Student: The target is a conserved Actinomycetes protein with a Zn-ribbon-like motif, possibly RNA-binding.

Target sequence: MGEADLAELLAFIPRWLAVVDAETPRQRAAELNELLTMSSSHPRLTDHADGGWHIHYRDDDLGLAGVVRAVVSVGTALHLTGRGMDRLSRCALAECGRAYGDFTRAGRQRYCSHACANRDAVRRFRARRAERSG

Starting binder: MDDEFFREIIEALEELRRRLEEAGDKDNVKDVPAIAVFVKYIVEDFRFDFDFDDEAMREFREGFERLRR

Predicted starting complex, target first:
């Protein structure tokens, strides 16, 4: 991977995080549409890899950064339209704040991981004890 | 072909994380694993749209676990 690829990925991160941090579904769609325009291509039919005919949303001659941008952008759109526009958020543990996608059946995930959920529960327990002791 | 493509994606994200750590960019470093988690889930859920076979998916998953650390 060359320096140009790295620079493209660095520029992509904050653009994707704008989709994560959008305040309304309408804002999220607007941010994601801009990202799709920059990072994907018109749909095309292909039949390579013995998988039969299927549709691609990217050029076949992209560099590595271009492929990553296309996969993430189109995949985010497919995830949100298939599962819900609210299925992309940041971890509820304040010291974590990692972006995450909610792929659970219920769609009520609040932490990026079980570890963060546990850590927050322990923190709340300790805070209650400190308040009672102090 | 597709197996090499997965390896290249993981290597690119690992290099990106390494460069962000060297620069002390704590805000962007923390979200590289989140991008990788998202890529993993999308690739696993929509793999027929991306022409990935089972072996390529296994290697992708293994590389992805390295990124989550």
């Amino acid at each position: 991977m060359g320096e140009a690829d790295l620079a493209e990925l660095l520029a992509f991160i904050p653009r994707w995080l704008a989709v994560v941090d959008a305040e309304t579904p309408r804002q999220r769609a607007a941010e994601l549409n801009e990202l799709l325009t920059m990072s994907s291509s018109h749909p095309r039919l292909t039949d390579h890899a013995d998988g039969g005919w299927h549709i691609h949303y990217r050029d076949d001659d992209l560099g590595l950064a271009g492929v990553v941008r296309a996969v993430v952008s189109v995949g985010t759109a497919l995830h949100l339209t298939g599962r819900g526009m609210d299925r992309l958020s940041r971890c509820a543990l304040a010291e974590c704040g990692r972006a995450y996608g909610d792929f659970t059946r219920a769609g009520r995930q609040r932490y990026c991981s079980h570890a963060c959920a546990n850590r927050d529960a322990v923190r709340r327990f300790r805070a209650r004890r400190a308040e009672r002791s102090g | 072909m597709d197996d090499e493509f997965f390896r290249e994606i993981i290597e690119a994200l690992e290099e990106l994380r390494r460069r962000l750590e060297e620069a002390g960019d704590k805000d962007n470093v923390k979200d590289v694993p989140a991008i990788a988690v998202f890529v993993k889930y999308i690739v696993e859920d929509f793999r027929f749209d991306f022409d990935f076979d089972d072996e390529a998916m296994r290697e992708f998953r293994e590389g992805f676990e390295r990124l989550r650390r």

Tutor: All structures and binding outcomes here are computed, and none has been checked by experiment.

Student: The first round makes F64→V and L67→A in the binder's third helix. The starting design has no reliable placement, so neither has known contacts. Is predicted binding preserved, improved or reduced?

Tutor: Improved, and this becomes the baseline. The binder now docks, with V64 grazing target L64 and A67 resting against target M1. Smaller side chains may let the helices settle, though these light contacts explain little.

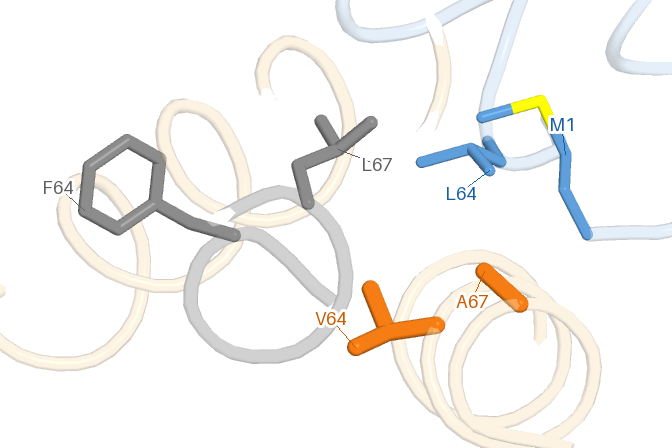
Binder F64→V and L67→A near target M1 and L64, with the old binder laid onto the new pose; old side chains are gray, new ones orange and target residues blue. In every panel, a dashed line is a polar contact in that particular model; a bond that most other predictions lack is treated as absent in the text.

Student: Binder L20, in the first helix, touches target L10, and A34, in the second, touches target R98 and A99. Would L20→F with A34→F tighten or loosen the modelled grip?

Tutor: Loosen it, so the baseline stays. The binder no longer docks convincingly. One or both rings may be too bulky for the available space.

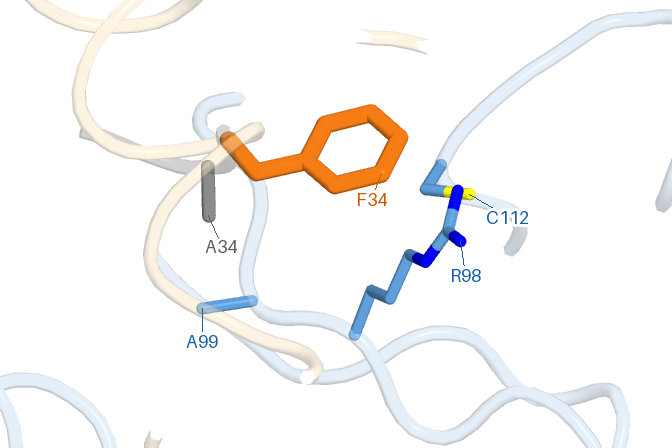
Binder A34→F with target R98, A99 and C112.

Student: Should I prioritize F6→M with L16→N in the first helix? F6 has no consistent partner, while L16 lies against target L6 and L9.

Tutor: No, deprioritize it; predicted binding falls, and the placement becomes unreliable. A polar asparagine plausibly suits those leucines poorly, though F6→M may contribute.

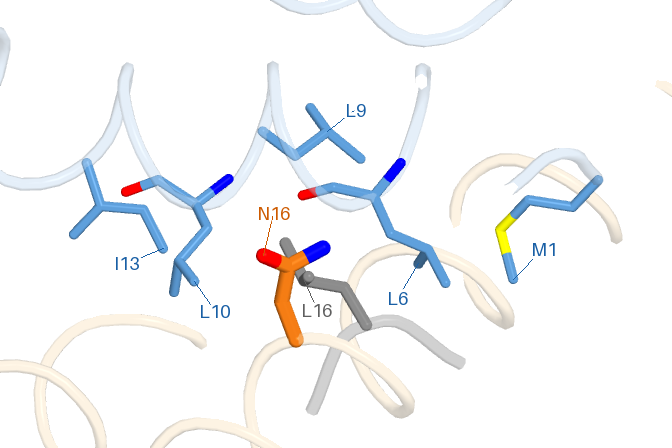
Binder L16→N with target L6, L9 and L10.

Student: Binder I35, in the second helix, contacts target I13 and W16. Tell me if I35→L compromises binding.

Tutor: No, predicted binding is intact, but without a gain we keep isoleucine. Leucine holds on to target W16 and trades I13 for V72. This greasy patch seems to accept either shape.

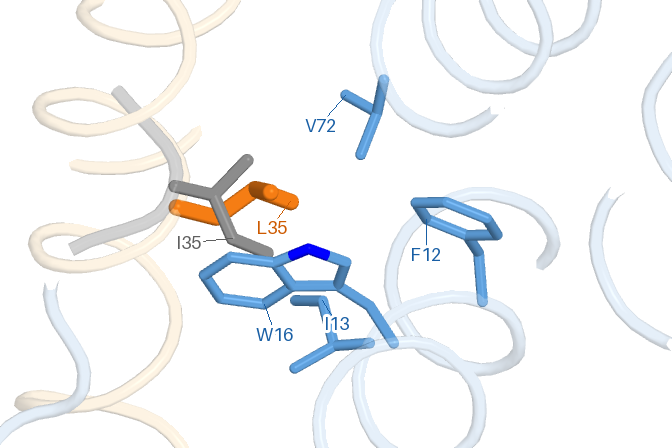
Binder I35→L with target I13, W16 and V72.

Student: I only have budget for variants that improve binding. Does D31→E with F38→Y, in the second helix, qualify? D31 touches target L17 and forms a salt bridge with R90. F38 sits among target W16, T76, H79, L88, G101 and F103.

Tutor: It qualifies; predicted binding goes up, and both join the baseline. E31 keeps the same partners. Y38 retains the ring's contacts and adds a hydrogen bond to target H79. That hydroxyl is an appealing explanation, but the replacements come together, and other contacts change too.

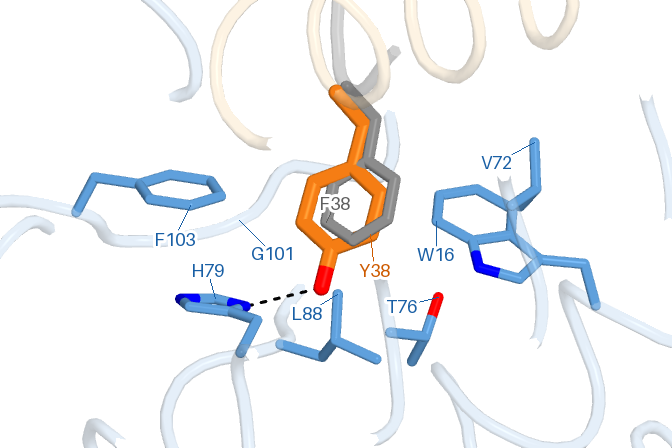
Binder F38→Y with target W16, T76, H79, L88, G101 and F103.

Student: Binder Y41, in the second helix, leans on target F103, and loop residue D53 has no regular partner. How does binding respond to Y41→F with D53→Y?

Tutor: It is predicted to be preserved, and neither is kept. F41 still meets target F103, suggesting the ring is what counts there. Y53 reaches target I55 and Y57 as the binder shifts, with no net benefit.

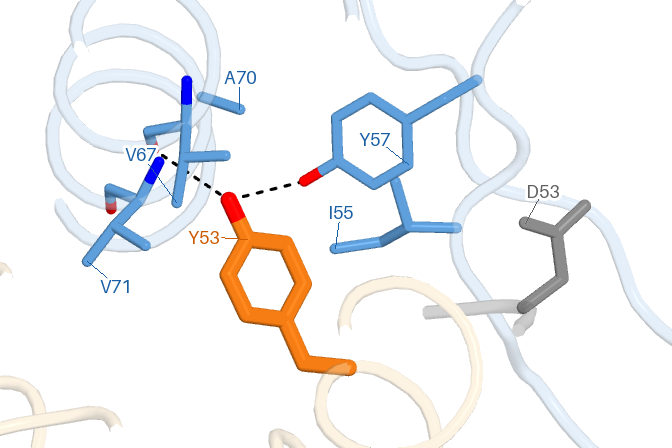
Binder D53→Y with target I55 and Y57, the old binder laid onto the new pose.

Student: Would D51→H with F52→L tighten or loosen the grip? Neither loop residue holds a lasting target contact.

Tutor: Loosen it, in the prediction, so we discard them. The binder moves, yet neither new residue engages the target. Their contacts don't explain the loss; the loop's own shape may matter.

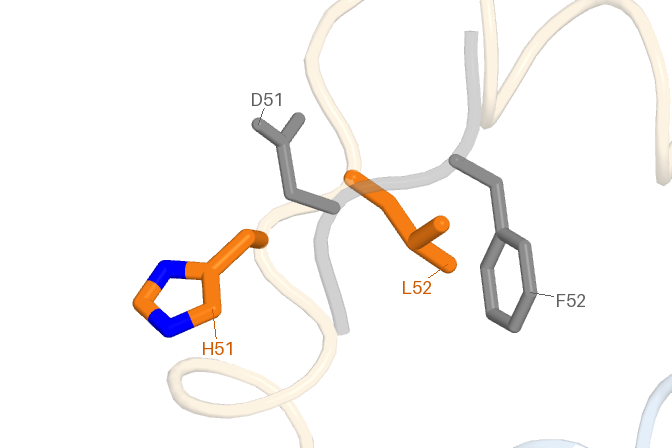
Binder D51→H and F52→L, the old binder laid onto the new pose, with no target residue close enough to draw.

Student: Should I prioritize E15→K with F52→N? Binder E15, in the first helix, touches target M1, and F52 has no stable partner.

Tutor: No; expected binding falls. The pose changes, K15 only skims target M1, and N52 stays unengaged. Both variants that remove F52 fare worse, hinting at a structural role, but neither changes it alone.

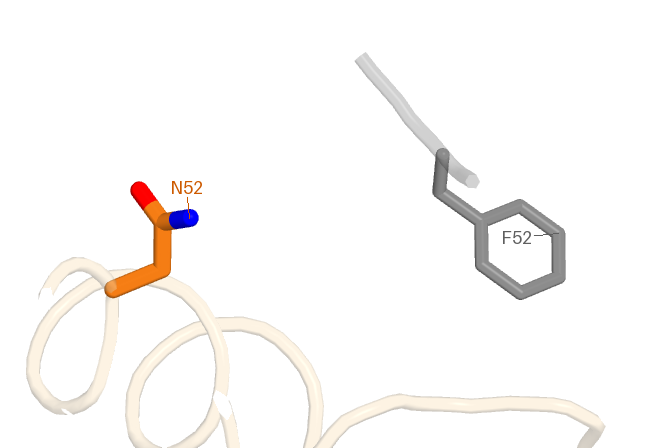
Binder F52→N, the old binder laid onto the new pose, with no target residue close enough to draw.

Student: Tell me if L20→V, Y38→L and D51→N compromise binding. Binder L20 now just brushes target L10, Y38 fills its pocket and bonds to target H79, and D51 has no regular contact.

Tutor: Yes, predicted binding is severely compromised, and no dependable docking remains. Y38→L is my main suspect, since leucine offers neither the broad ring nor the hydroxyl, but the other two could share the blame.

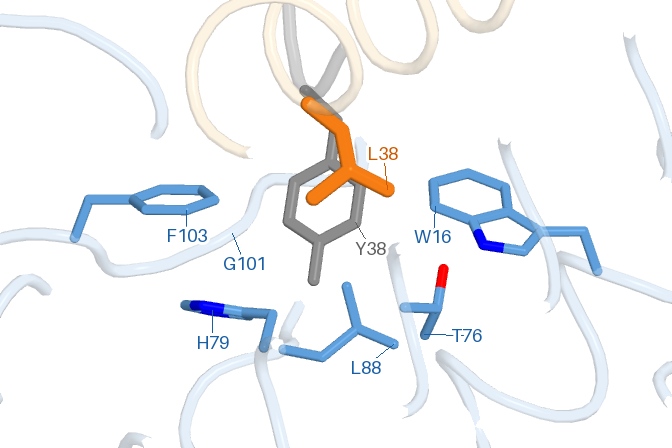
Binder Y38→L with target W16, T76, H79, L88, G101 and F103.

Student: Does I9→A with P33→Q and G63→L, one in each helix, earn a place in my budget? I9 touches target V68 and V71; the others have no consistent partners.

Tutor: It does; computed binding goes up, giving a new baseline. A9 still meets both valines in a shifted pose, Q33 hydrogen-bonds to target R98, and L63 stays off the interface. Binder I42 also regains target F103. Alanine may allow a closer approach, and replacing proline and glycine may steady the helices, but the effects can't be separated.

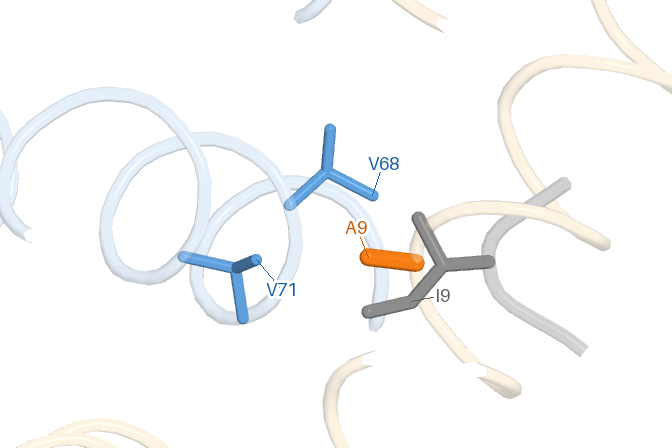
Binder I9→A with target V68 and V71.

Student: On this baseline, binder I35 touches target W16 and V72. Is binding preserved, improved or reduced following I35→L?

Tutor: Preserved, as modelled, and isoleucine stays. Leucine meets the same two residues, as one might expect from an equally large hydrophobic side chain.

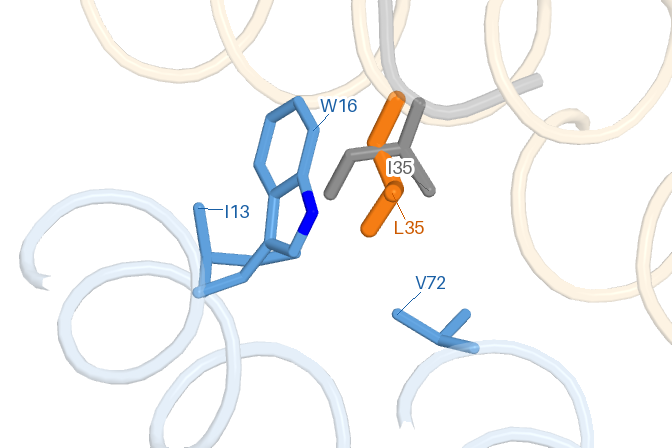
Binder I35→L with target I13, W16 and V72.

Student: Would A9→S with L16→Y tighten or loosen the grip? Binder A9 sits against target V68 and V71, and L16 against target L6 and L9.

Tutor: Loosen it greatly, the prediction says, so both are dropped. S9 makes only faint contact with target V67 and V71. Y16 keeps the leucines, adds target M1 and hydrogen-bonds to target D5, so extra contacts are no guarantee. Serine's hydroxyl may be unwelcome among valines, or tyrosine may crowd its site.

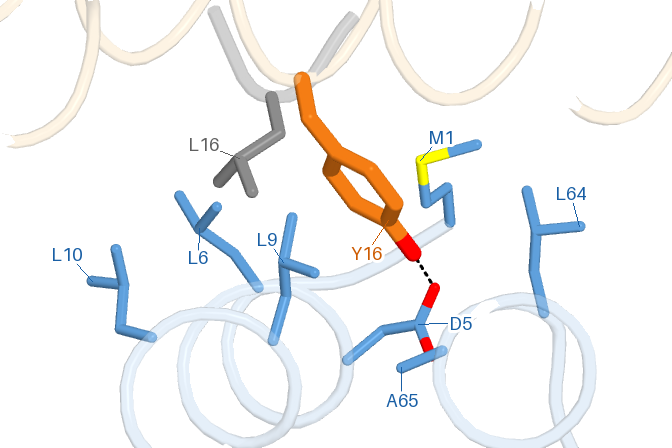
Binder L16→Y with target M1, D5, L6 and L9.

Student: Should I prioritize A34→I with R69→Y? Binder A34 touches target R98 and A99, while R69, at the chain's end, has no fixed partner.

Tutor: No, predicted binding falls. I34 adds target W16 and Y69 finds no partner, but the binder shifts and its K30 loses hydrogen bonds to target C96 and R98. Together with the earlier phenylalanine, this suggests position 34 needs to be small, though neither replacement comes alone.

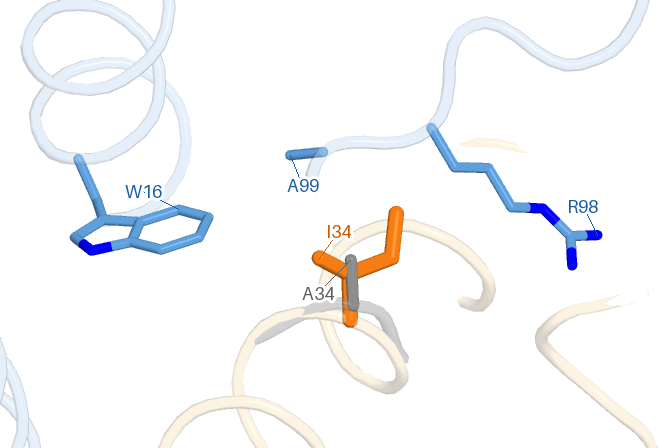
Binder A34→I with target W16, R98 and A99.

Student: Tell me if Y41→F with R66→E compromises binding. Binder Y41 rests on target F103, and R66, in the third helix, lacks a steady partner.

Tutor: No, binding is expected to be intact, and the baseline is unchanged. F41 keeps target F103, so the hydroxyl again looks dispensable. E66 touches target H56 without evident reward.

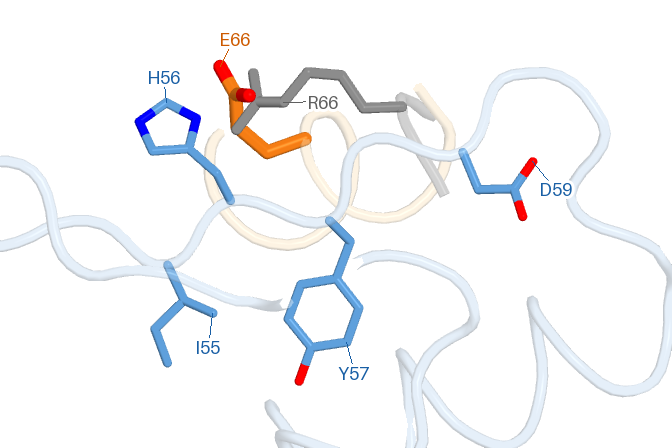
Binder R66→E with target H56 and its neighbors I55, Y57 and D59.

Student: Does R68→L qualify for my budget? This third-helix arginine makes no sustained target contact.

Tutor: It qualifies; predicted binding goes up, and we carry it forward. L68 has no target partner either. Elsewhere, binder M1 and V39 gain target V71 and binder E31 gains target I13, while binder A12 and V32 lose contacts. The effect belongs to this replacement, but it appears indirect and its cause is unclear.

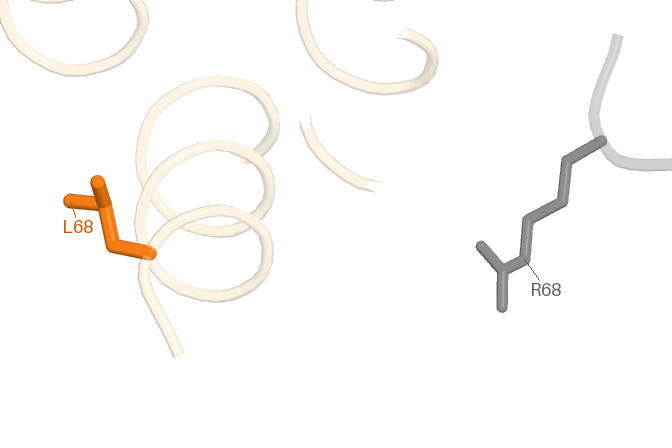
Binder R68→L, the old binder laid onto the new pose, with no target residue close enough to draw.

Student: Binder E8, in the first helix, grazes target V67, and I35 still meets target W16 and V72. What happens to binding with E8→T and I35→L?

Tutor: It is predicted to be reduced, so neither stays. L35 keeps its partners and T8 brushes target L64. The binder repositions, its M1 leaving target V71 and V74 and its F5 leaving target L62. Losing that hydrophobic cover may be the cost.

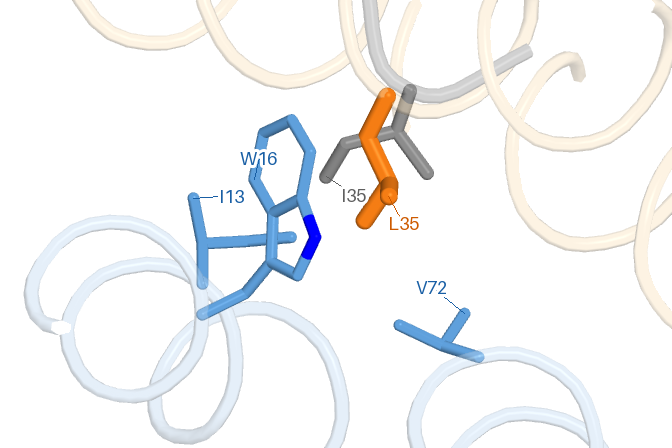
Binder I35→L with target I13, W16 and V72.

Student: Would I35→L with A56→M and E59→M tighten or loosen the grip? I35 has the same partners, and the two third-helix residues have no regular ones.

Tutor: Loosen it, by prediction. L35 still meets target W16 and V72, M56 reaches target L78, and M59 skims it. But binder M1 and F5 lose the same contacts as in the previous round. Both rounds share I35→L, so it may not be harmless on this baseline, despite being neutral earlier.

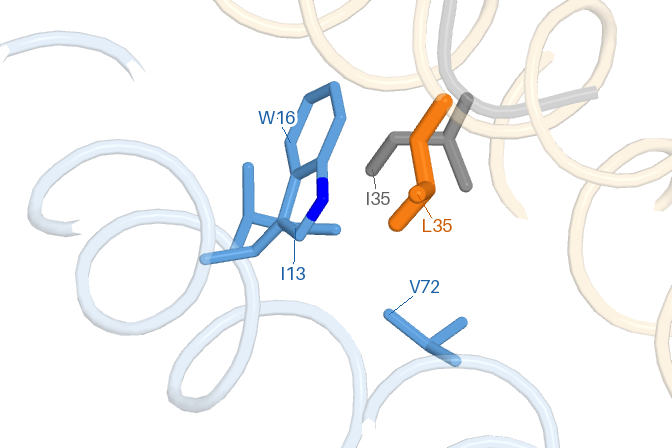
Binder I35→L with target I13, W16 and V72.

Student: Which design is best overall?

Tutor: The baseline from round fifteen, carrying I9→A, D31→E, P33→Q, F38→Y, G63→L, F64→V, L67→A and R68→L. It has a confidently modelled interface and far better predicted binding than the start.

Final binder: MDDEFFREAIEALEELRRRLEEAGDKDNVKEVQAIAVYVKYIVEDFRFDFDFDDEAMREFRELVERALR

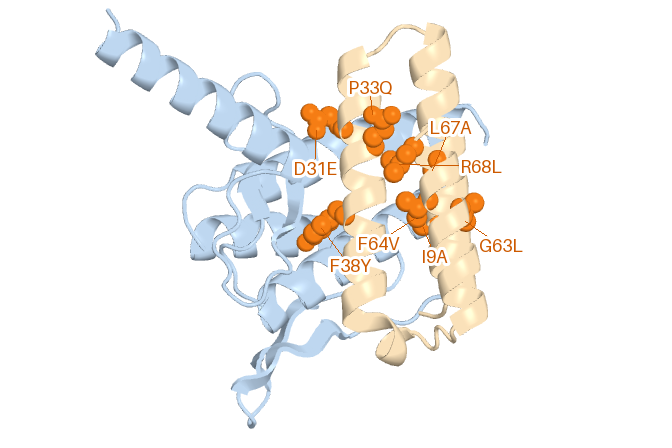
The final complex, with the target pale blue, the binder pale orange and side chains that differ from the start as orange spheres.

Student: So what does this target want from a binder?

Tutor: The predictions favor a broad hydrophobic face with polar anchors. On the binder's second helix, they favor an aromatic at 38, with tyrosine lying among target W16, L88 and F103 and bonding to H79. Position 35 suits isoleucine against target W16 and V72, and 41 takes either tyrosine or phenylalanine against target F103. Binder I42 also covers that ring, while binder F46 and F50 cover target L78.

At the binder's other end, M1, F5, F6 and a small A9 gather around target V71, and binder L16 and L20 meet target L10. The polar anchors are acidic binder E31 and D45, paired with target R90 and R83, binder R19 with target E3, and binder K30 with the backbone of target C96. Many of these are never varied, so their importance is inferred from the structure.

The predictions lean against bulk at binder position 34, polar replacements at 9 and 16, and losing the rings at 38 or 52, although each warning comes from combined replacements. They also suggest that new peripheral contacts are a poor trade for disturbing the main interface.